Biochemist: The target is a DUF6809 family protein from Paenibacillaceae.

Target sequence: MTNKISKPSNASKVSRVSIIEELYNDNLYPSARIVSKDPNYRETGGKINDLMAEWKAKLTQEDYDKLVELLDYHHSMHDMDTAASFAYGFKLGASIMLEVFEGQGDLIRPRNE

Starting minibinder: SVFEEAKKLMKKAVDGSLTPDEVYEEGKKIFKKYKAAKAKAEEEGDEEELSKLAKAEMMLIAMAGYKKAYNYFANNN

The two are predicted to dock like this:
């Protein structure tokens, strides 16, 4: 043995855990707040609140509860559509990635000119 | 190979034959093989394998992100 080897500090390597390791250890999640950046988003929310207050004042409690239930179903369907739209975007991007990676195996192809 | 397994898994994610959760669980198994294959390719200086593993890494990251974001949208009402 020609030299003593100083241990490099493993603390600096441990502090730089790769992102793929974090993803597959169940550690990384999307931000808790994903909201629209549409400039009208807050105004539209305000209009919804104003209309709900108006209907609460005009309806019986029983009928107002049915209105809330209707809106809850609508929100549930919207969440289903949002998840489906996201899945479609992923599938399109993944399909493009697969074509690029498979196309890199075809360096030369015959042409009939 | 790890590259071919990652491609096969991503095709199942695209065609919908596996749910996002199933894609993630299969991705964990491939990631373990990826780590071993990467260490071996680095030791051997196998640049062609390292190039394929980089592509596999991109696919594995995309599939993990897919599961986590999909579940956020589906479960966060």

Structural biologist: All structures and binding outcomes here are computational estimates, and none has been measured.

Biochemist: What does the binder substitution A74R do?

Structural biologist: It gives a design that is superior by the score. Ala74, in the binder's third helix, only grazes target Ala83. Arginine lies against both Ala83 and Met80, so its longer reach probably covers surface that alanine leaves open. This design becomes the parent sequence, the one we edit and compare against.

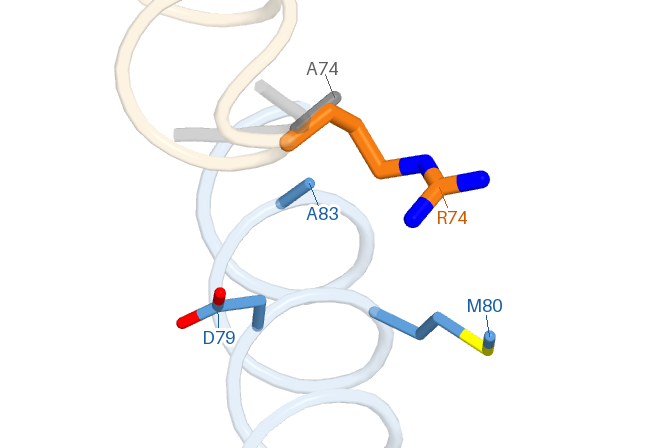
A74R near target Asp79, Met80 and Ala83, with the old side chain gray, the new one orange and target residues blue. These views use one predicted model apiece and draw its polar contacts as dashes; only those that persist from model to model count as bonds in the text.

Biochemist: How about Y24L, F31M and K68Y together?

Structural biologist: That design is far inferior by the score. In the parent, binder Tyr24 hydrogen-bonds to target Asp26 and the Leu23 backbone, Phe31 rests against target Ile20, Glu21 and Tyr24, and Lys68 bonds to the target backbone at Leu23 and Leu28. Leucine cannot make tyrosine's side-chain hydrogen bonds, which may matter, but the variant has no reliable predicted placement and the blame cannot be divided.

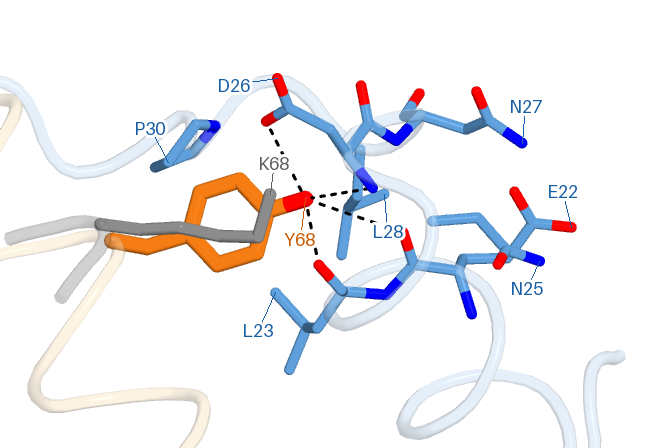
K68Y beside target Leu23, Asp26, Asn27 and Leu28.

Biochemist: And F31Y with G65N and A69Y?

Structural biologist: By the score, this combination is superior. Binder Tyr31 keeps phenylalanine's partners, and Asn65 brushes target Leu23 and Phe86. Where Ala69 meets only target Phe86, tyrosine also reaches Pro30 and Ile34. Binder Lys68 shifts its backbone bond from target Leu28 to Asn27, and binder Lys35 loses its salt bridge to target Glu21. Fuller hydrophobic packing at position 69 is a plausible explanation, though no substitution is isolated. All three enter the parent sequence.

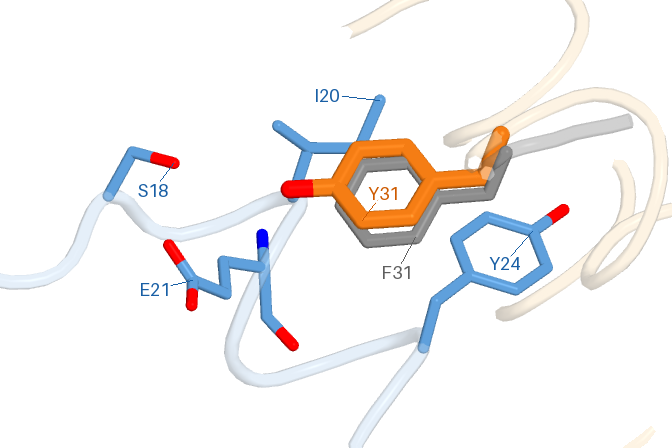
F31Y beside target Ile20, Glu21 and Tyr24.

Biochemist: What happens with M10F and Y66F?

Structural biologist: The result is far inferior by the score, and the complex cannot be modelled with confidence. Met10, in the binder's first helix, normally fits against target Ala94, Met97 and Leu98, while binder Tyr66 covers target Ala87 and Phe90. A rigid ring may fit poorly where methionine bends, or the missing hydroxyl may matter.

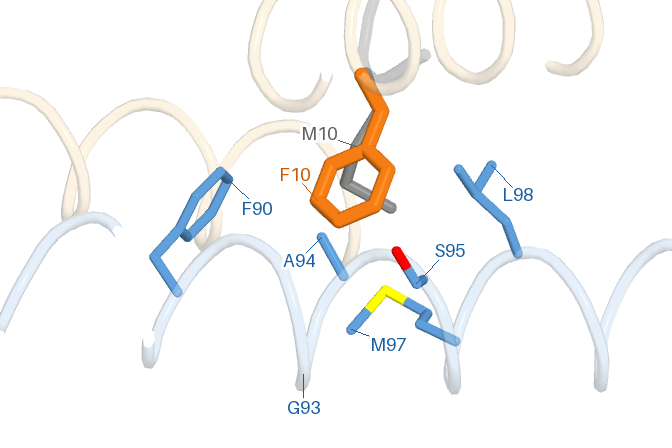
M10F overlaid on the parent's pose, near target Ala94, Met97 and Leu98.

Biochemist: Next come A13S, Y31S and M59S.

Structural biologist: These leave the design far inferior by the score, with no dependable pose. The parent sets Ala13 against target Phe90, Tyr31 against target Ile20, Glu21 and Tyr24, and Met59 against target Phe101. Small, polar serines presumably cover these largely hydrophobic surfaces poorly.

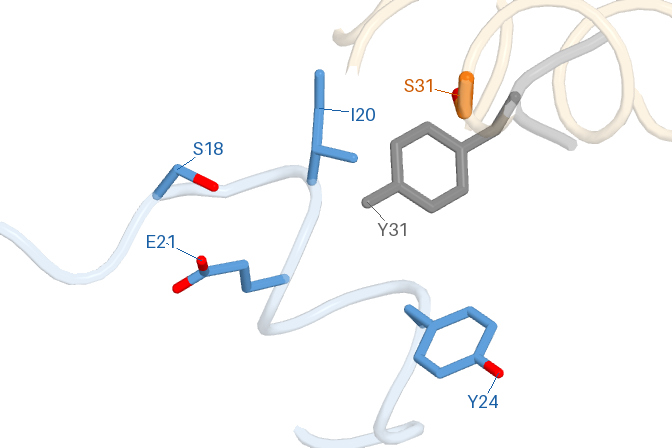
Y31S near target Ile20, Glu21 and Tyr24.

Biochemist: What about Y24H, A64P and Y72K?

Structural biologist: The score marks this design as far inferior, and its position on the target is uncertain. It alters binder Tyr24, with its bonds around target Asp26, and binder Ala64, which touches target Leu23 and Tyr24. It also removes binder Tyr72, which lies against target Pro30 and Ile34 and bonds to that loop's backbone. Proline could distort the third helix, but either lost ring could also contribute.

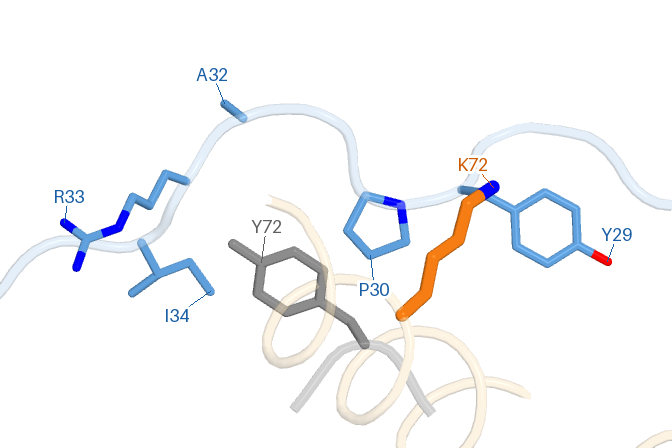
Y72K overlaid on the parent's pose, near target Pro30, Ala32 and Ile34.

Biochemist: Suppose we make E48M and K55M.

Structural biologist: The design is about level by the score. Binder Glu48 has no steady partner, whereas Met48 reaches target Ile108. Binder Met55 retains lysine's contact with target Phe101 and rests against Gln104 instead of hydrogen-bonding to it. The added nonpolar contact brings no net benefit, so the parent sequence stays.

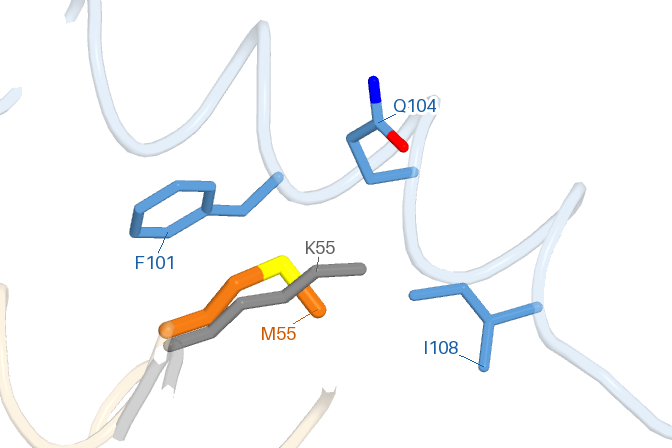
K55M beside target Phe101, Gln104 and Ile108.

Biochemist: How do A13N, I61E and K68I fare?

Structural biologist: They are far inferior by the score. Binder Asn13 only skims target Phe90, which alanine sits firmly against. Glu61 keeps isoleucine's contact with target Leu23 but loses Ile20, and Ile68 gives up lysine's bonds to the target backbone at Leu23 and Asn27. A charge beside hydrophobic residues and the lost hydrogen bonds are both plausible costs, despite new polar contacts with target Glu21.

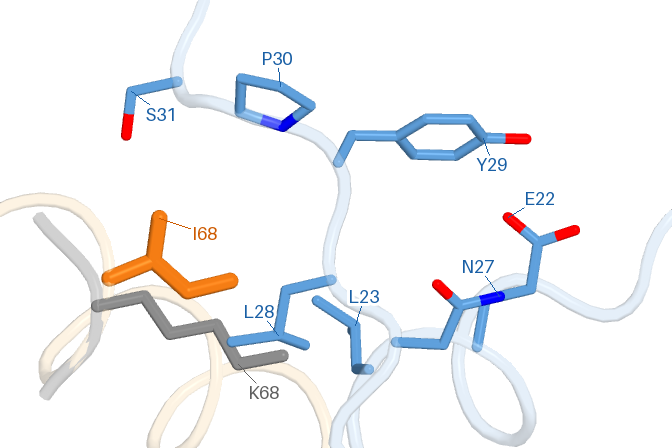
K68I near target Leu23, Asn27, Leu28 and Tyr29.

Biochemist: What follows from Y31F and N77E?

Structural biologist: There is little change by the score, and neither is kept. Binder Phe31 meets the same target residues as tyrosine, suggesting that the hydroxyl is dispensable. At the binder's C-terminus, Glu77 loses asparagine's contacts with target His75 and Asp79, while binder Lys35 regains its salt bridge to target Glu21.

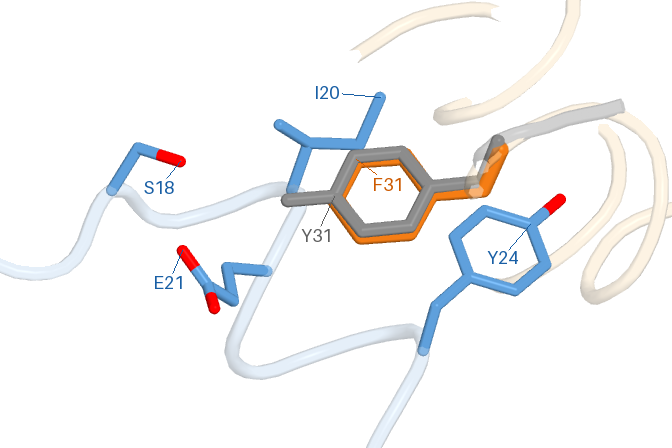
Y31F beside target Ile20, Glu21 and Tyr24.

Biochemist: And Y31K paired with I61M?

Structural biologist: That pair is inferior by the score. Binder Lys31 keeps the ring's neighbors and adds a salt bridge to target Glu21, and Met61 still meets target Ile20 and Leu23. However, binder Glu57 loses target Ile20, and binder Lys68 loses its bond to the target's Asn27 backbone. Flexible chains may fill this patch less well than a ring and a branched side chain.

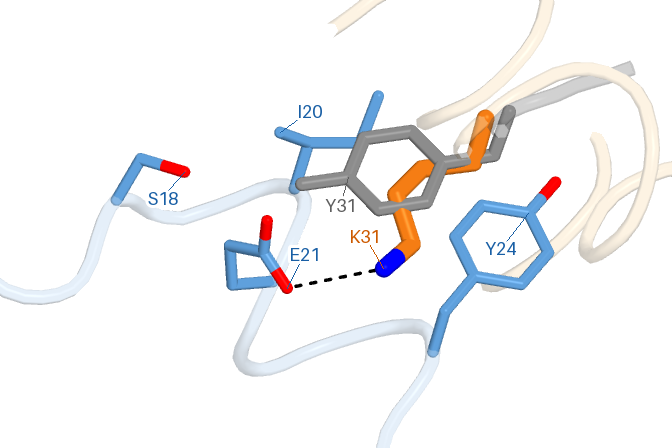
Y31K beside target Ile20, Glu21 and Tyr24.

Biochemist: What do Y24M and Y66F give?

Structural biologist: A far inferior design by the score, without a trustworthy pose. Methionine cannot reproduce binder Tyr24's hydrogen bonds to target Asp26 and the nearby backbone, and Phe66 removes a hydroxyl beside target Ala87 and Phe90. Both positions have now changed in several much poorer designs, but never alone.

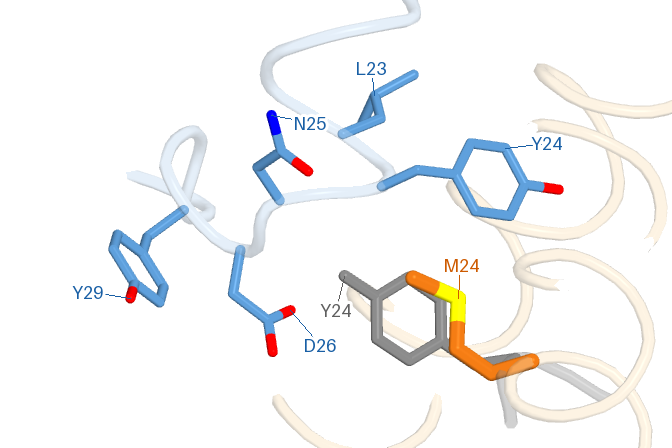
Y24M near target Leu23, Tyr24 and Asp26.

Biochemist: What does E48M do by itself?

Structural biologist: It is essentially tied with the parent by the score, and is not adopted. Neither glutamate nor methionine holds a steady target contact here, so the earlier contact with target Ile108 looks incidental.

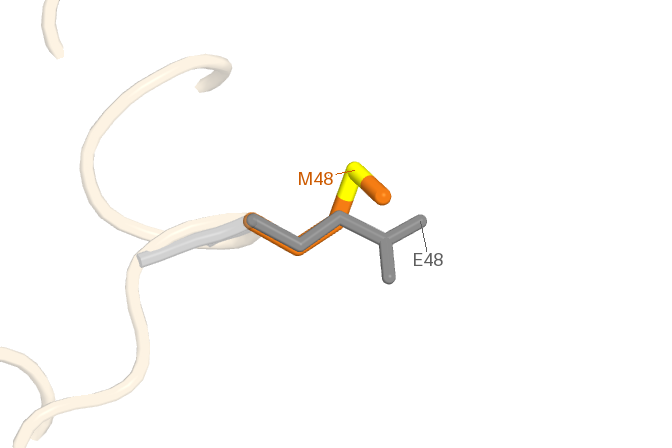
E48M, with no target residue close enough to be drawn.

Biochemist: Now take E57D, L60F and F73W.

Structural biologist: By the score, they are far inferior. Binder Asp57 still touches target Ile20, and Trp73 keeps phenylalanine's partners, target Ile34, Thr82, Ala83 and Phe86. Phe60 stays against target Tyr24 but loses leucine's contact with Ile20. Binder Arg74 also loses target Met80. The bulkier rings may disturb the fit, although these modest contact changes do not fully explain so large a drop.

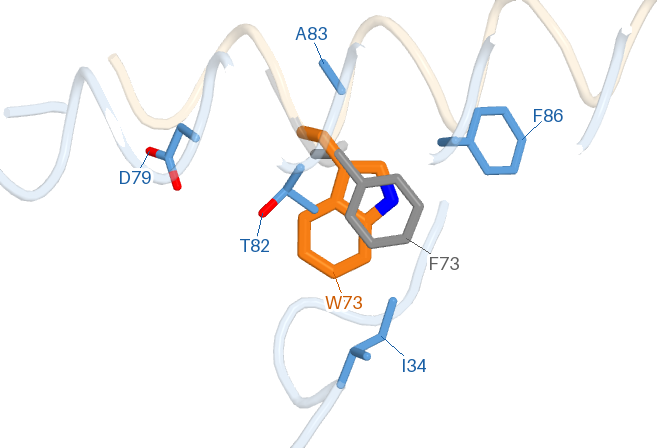
F73W among target Ile34, Thr82, Ala83 and Phe86.

Biochemist: And the single substitution M59D?

Structural biologist: It is far inferior by the score, and the prediction no longer settles on a credible complex. Binder Met59 lies against target Phe101. Aspartate puts a short, charged group beside that ring, where shedding water would be costly. Together with the design containing M59S, this suggests a need for a hydrophobic side chain.

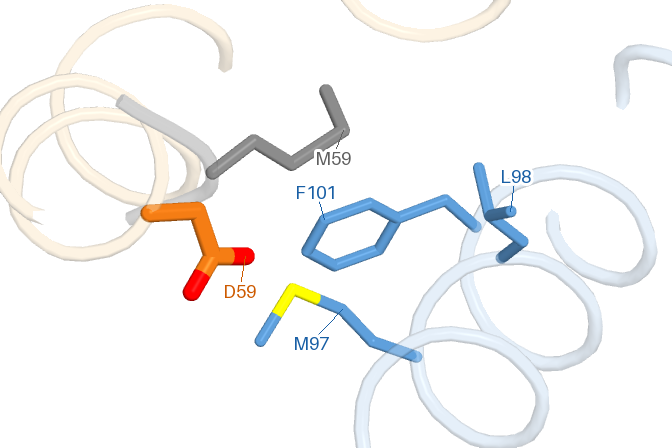
M59D overlaid on the parent's pose, near target Met97, Leu98 and Phe101.

Biochemist: How does K7Y compare?

Structural biologist: It comes out about even by the score. Binder Lys7 touches target Leu98, and tyrosine adds hydrogen bonds to that residue's backbone and to target Glu102. Binder Lys11 meanwhile loses its salt bridge to Glu102, so the changes may cancel. The parent sequence is unchanged.

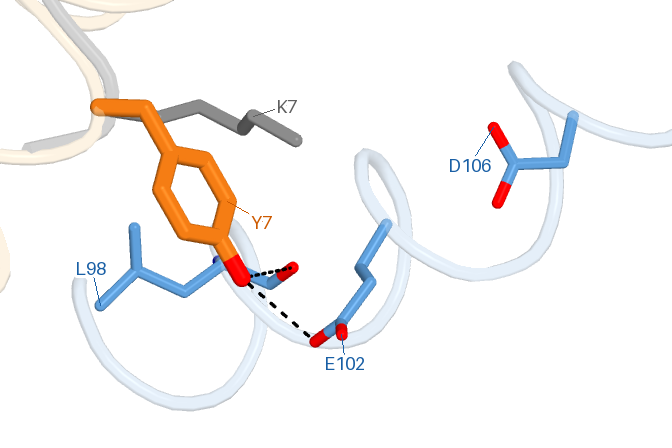
K7Y near target Leu98 and Glu102.

Biochemist: What about K28R, in the binder's second helix?

Structural biologist: The score is much the same, so lysine stays. Arginine still rests against target Tyr24 but lacks lysine's salt bridge to target Asp26, which suggests that this bridge contributes little.

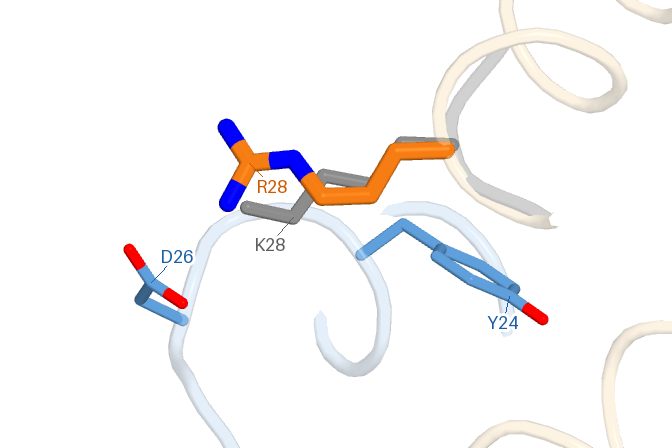
K28R beside target Tyr24 and Asp26.

Biochemist: And K7Y combined with A64G?

Structural biologist: This design is superior by the score. Binder Tyr7 bonds to the target's Leu98 backbone and lies against Leu98, Phe101 and Glu102. Gly64 trades alanine's packing against target Leu23 and Tyr24 for a backbone hydrogen bond to that tyrosine. Binder Tyr24 gains target Leu28 and binder Ile61 gains target Ile19, though the salt bridges from binder Lys11 and Lys28 disappear. Since K7Y alone is neutral, A64G appears to make the difference, possibly in cooperation with it. Removing the methyl may let the helix settle closer. Both substitutions join the parent sequence.

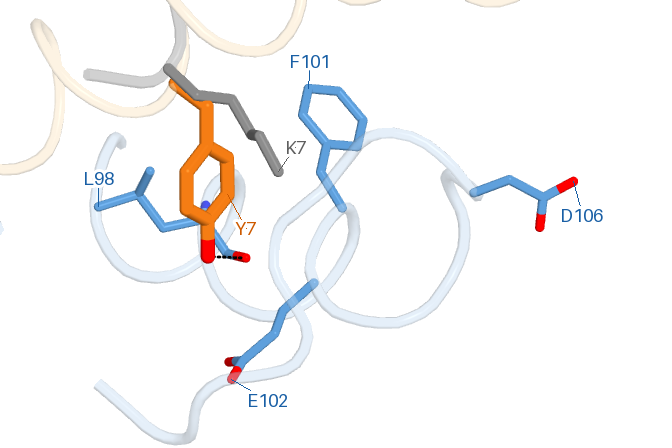
K7Y beside target Leu98, Phe101 and Glu102.

Biochemist: What comes of F3M, A62V and Y66H?

Structural biologist: The outcome is far inferior by the score. Binder Met3 keeps phenylalanine's contact with target Phe101, and Val62 presses against target Phe90 and Met97, which alanine only grazes. His66 retains target Phe90 but exchanges Ala87 for Phe86. Binder Tyr7 loses its bond to target Leu98 and its contact with Phe101, and binder Tyr70 loses target Ala83. Crowding by valine or the more polar histidine ring could be responsible.

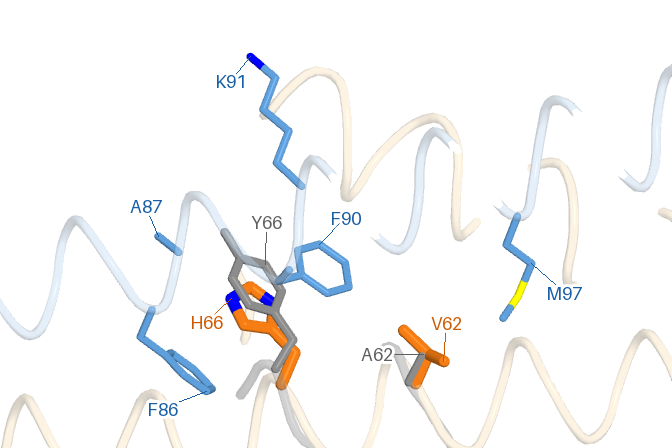
Y66H and A62V near target Phe86, Ala87, Phe90 and Met97.

Biochemist: And K55L?

Structural biologist: It is comparable to the parent by the score, and is not retained. Leucine keeps the contact with target Phe101 and drops lysine's hydrogen bond to target Gln104. As with methionine here, that bond seems expendable.

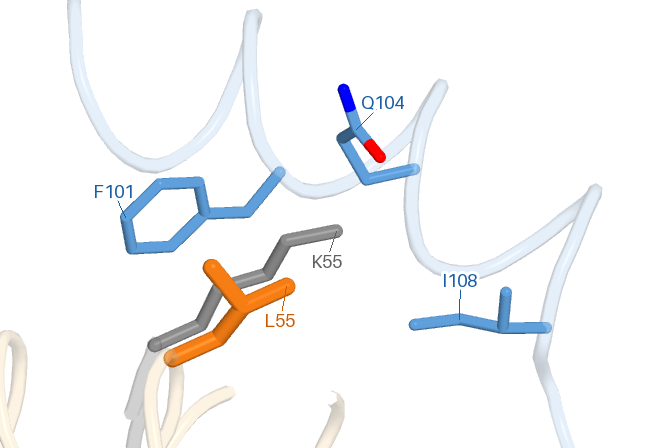
K55L near target Phe101 and Gln104.

Biochemist: Which design is best overall?

Structural biologist: The one carrying K7Y, F31Y, A64G, G65N, A69Y and A74R. It is far superior to the start by the score, with a confidently predicted interface.

Final sequence: SVFEEAYKLMKKAVDGSLTPDEVYEEGKKIYKKYKAAKAKAEEEGDEEELSKLAKAEMMLIAMGNYKKYYNYFRNNN

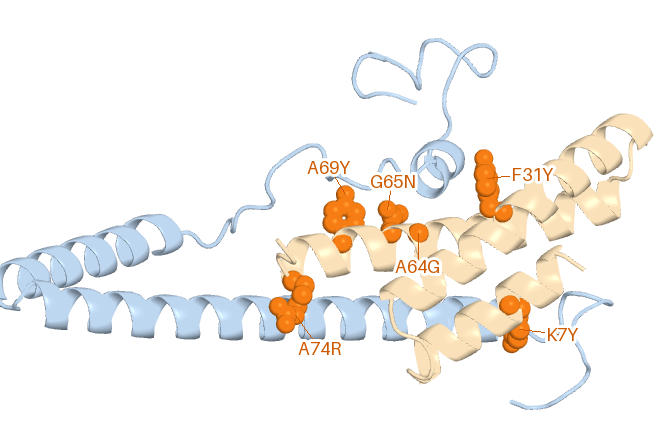
The whole final complex, with the target pale blue, the binder pale orange and side chains that differ from the start as orange spheres.

Biochemist: So what does this target want from a binder?

Structural biologist: The predictions favor broad hydrophobic coverage. Along the target helix from Met80 to Phe101, binder Met10, Ala13 and Tyr66 cover the middle, Phe3, Tyr7, Met58 and Met59 surround target Phe101, and Arg74 reaches target Met80. Binder Tyr69, Tyr70, Tyr72 and Phe73 spread aromatic rings over target Pro30, Ile34, Ala83 and Phe86.

Around target Ile20, Leu23 and Tyr24, they favor an aromatic ring at binder position 31, aliphatic Leu60 and Ile61, and glycine at 64, at least alongside Tyr7. Binder Tyr24 and Lys68 seem worth preserving against the target stretch from Leu23 to Pro30, while positions 28, 48 and 55 tolerate the replacements tried.

The clearest thing to avoid is aspartate at binder position 59. With less certainty, because those substitutions come in groups, the predictions also disfavor polar replacements at 13 and 61, proline at 64, larger rings at 60 and 73, and losing the tyrosines at 24, 66 or 72. An added salt bridge or hydrogen bond does not by itself ensure better predicted binding.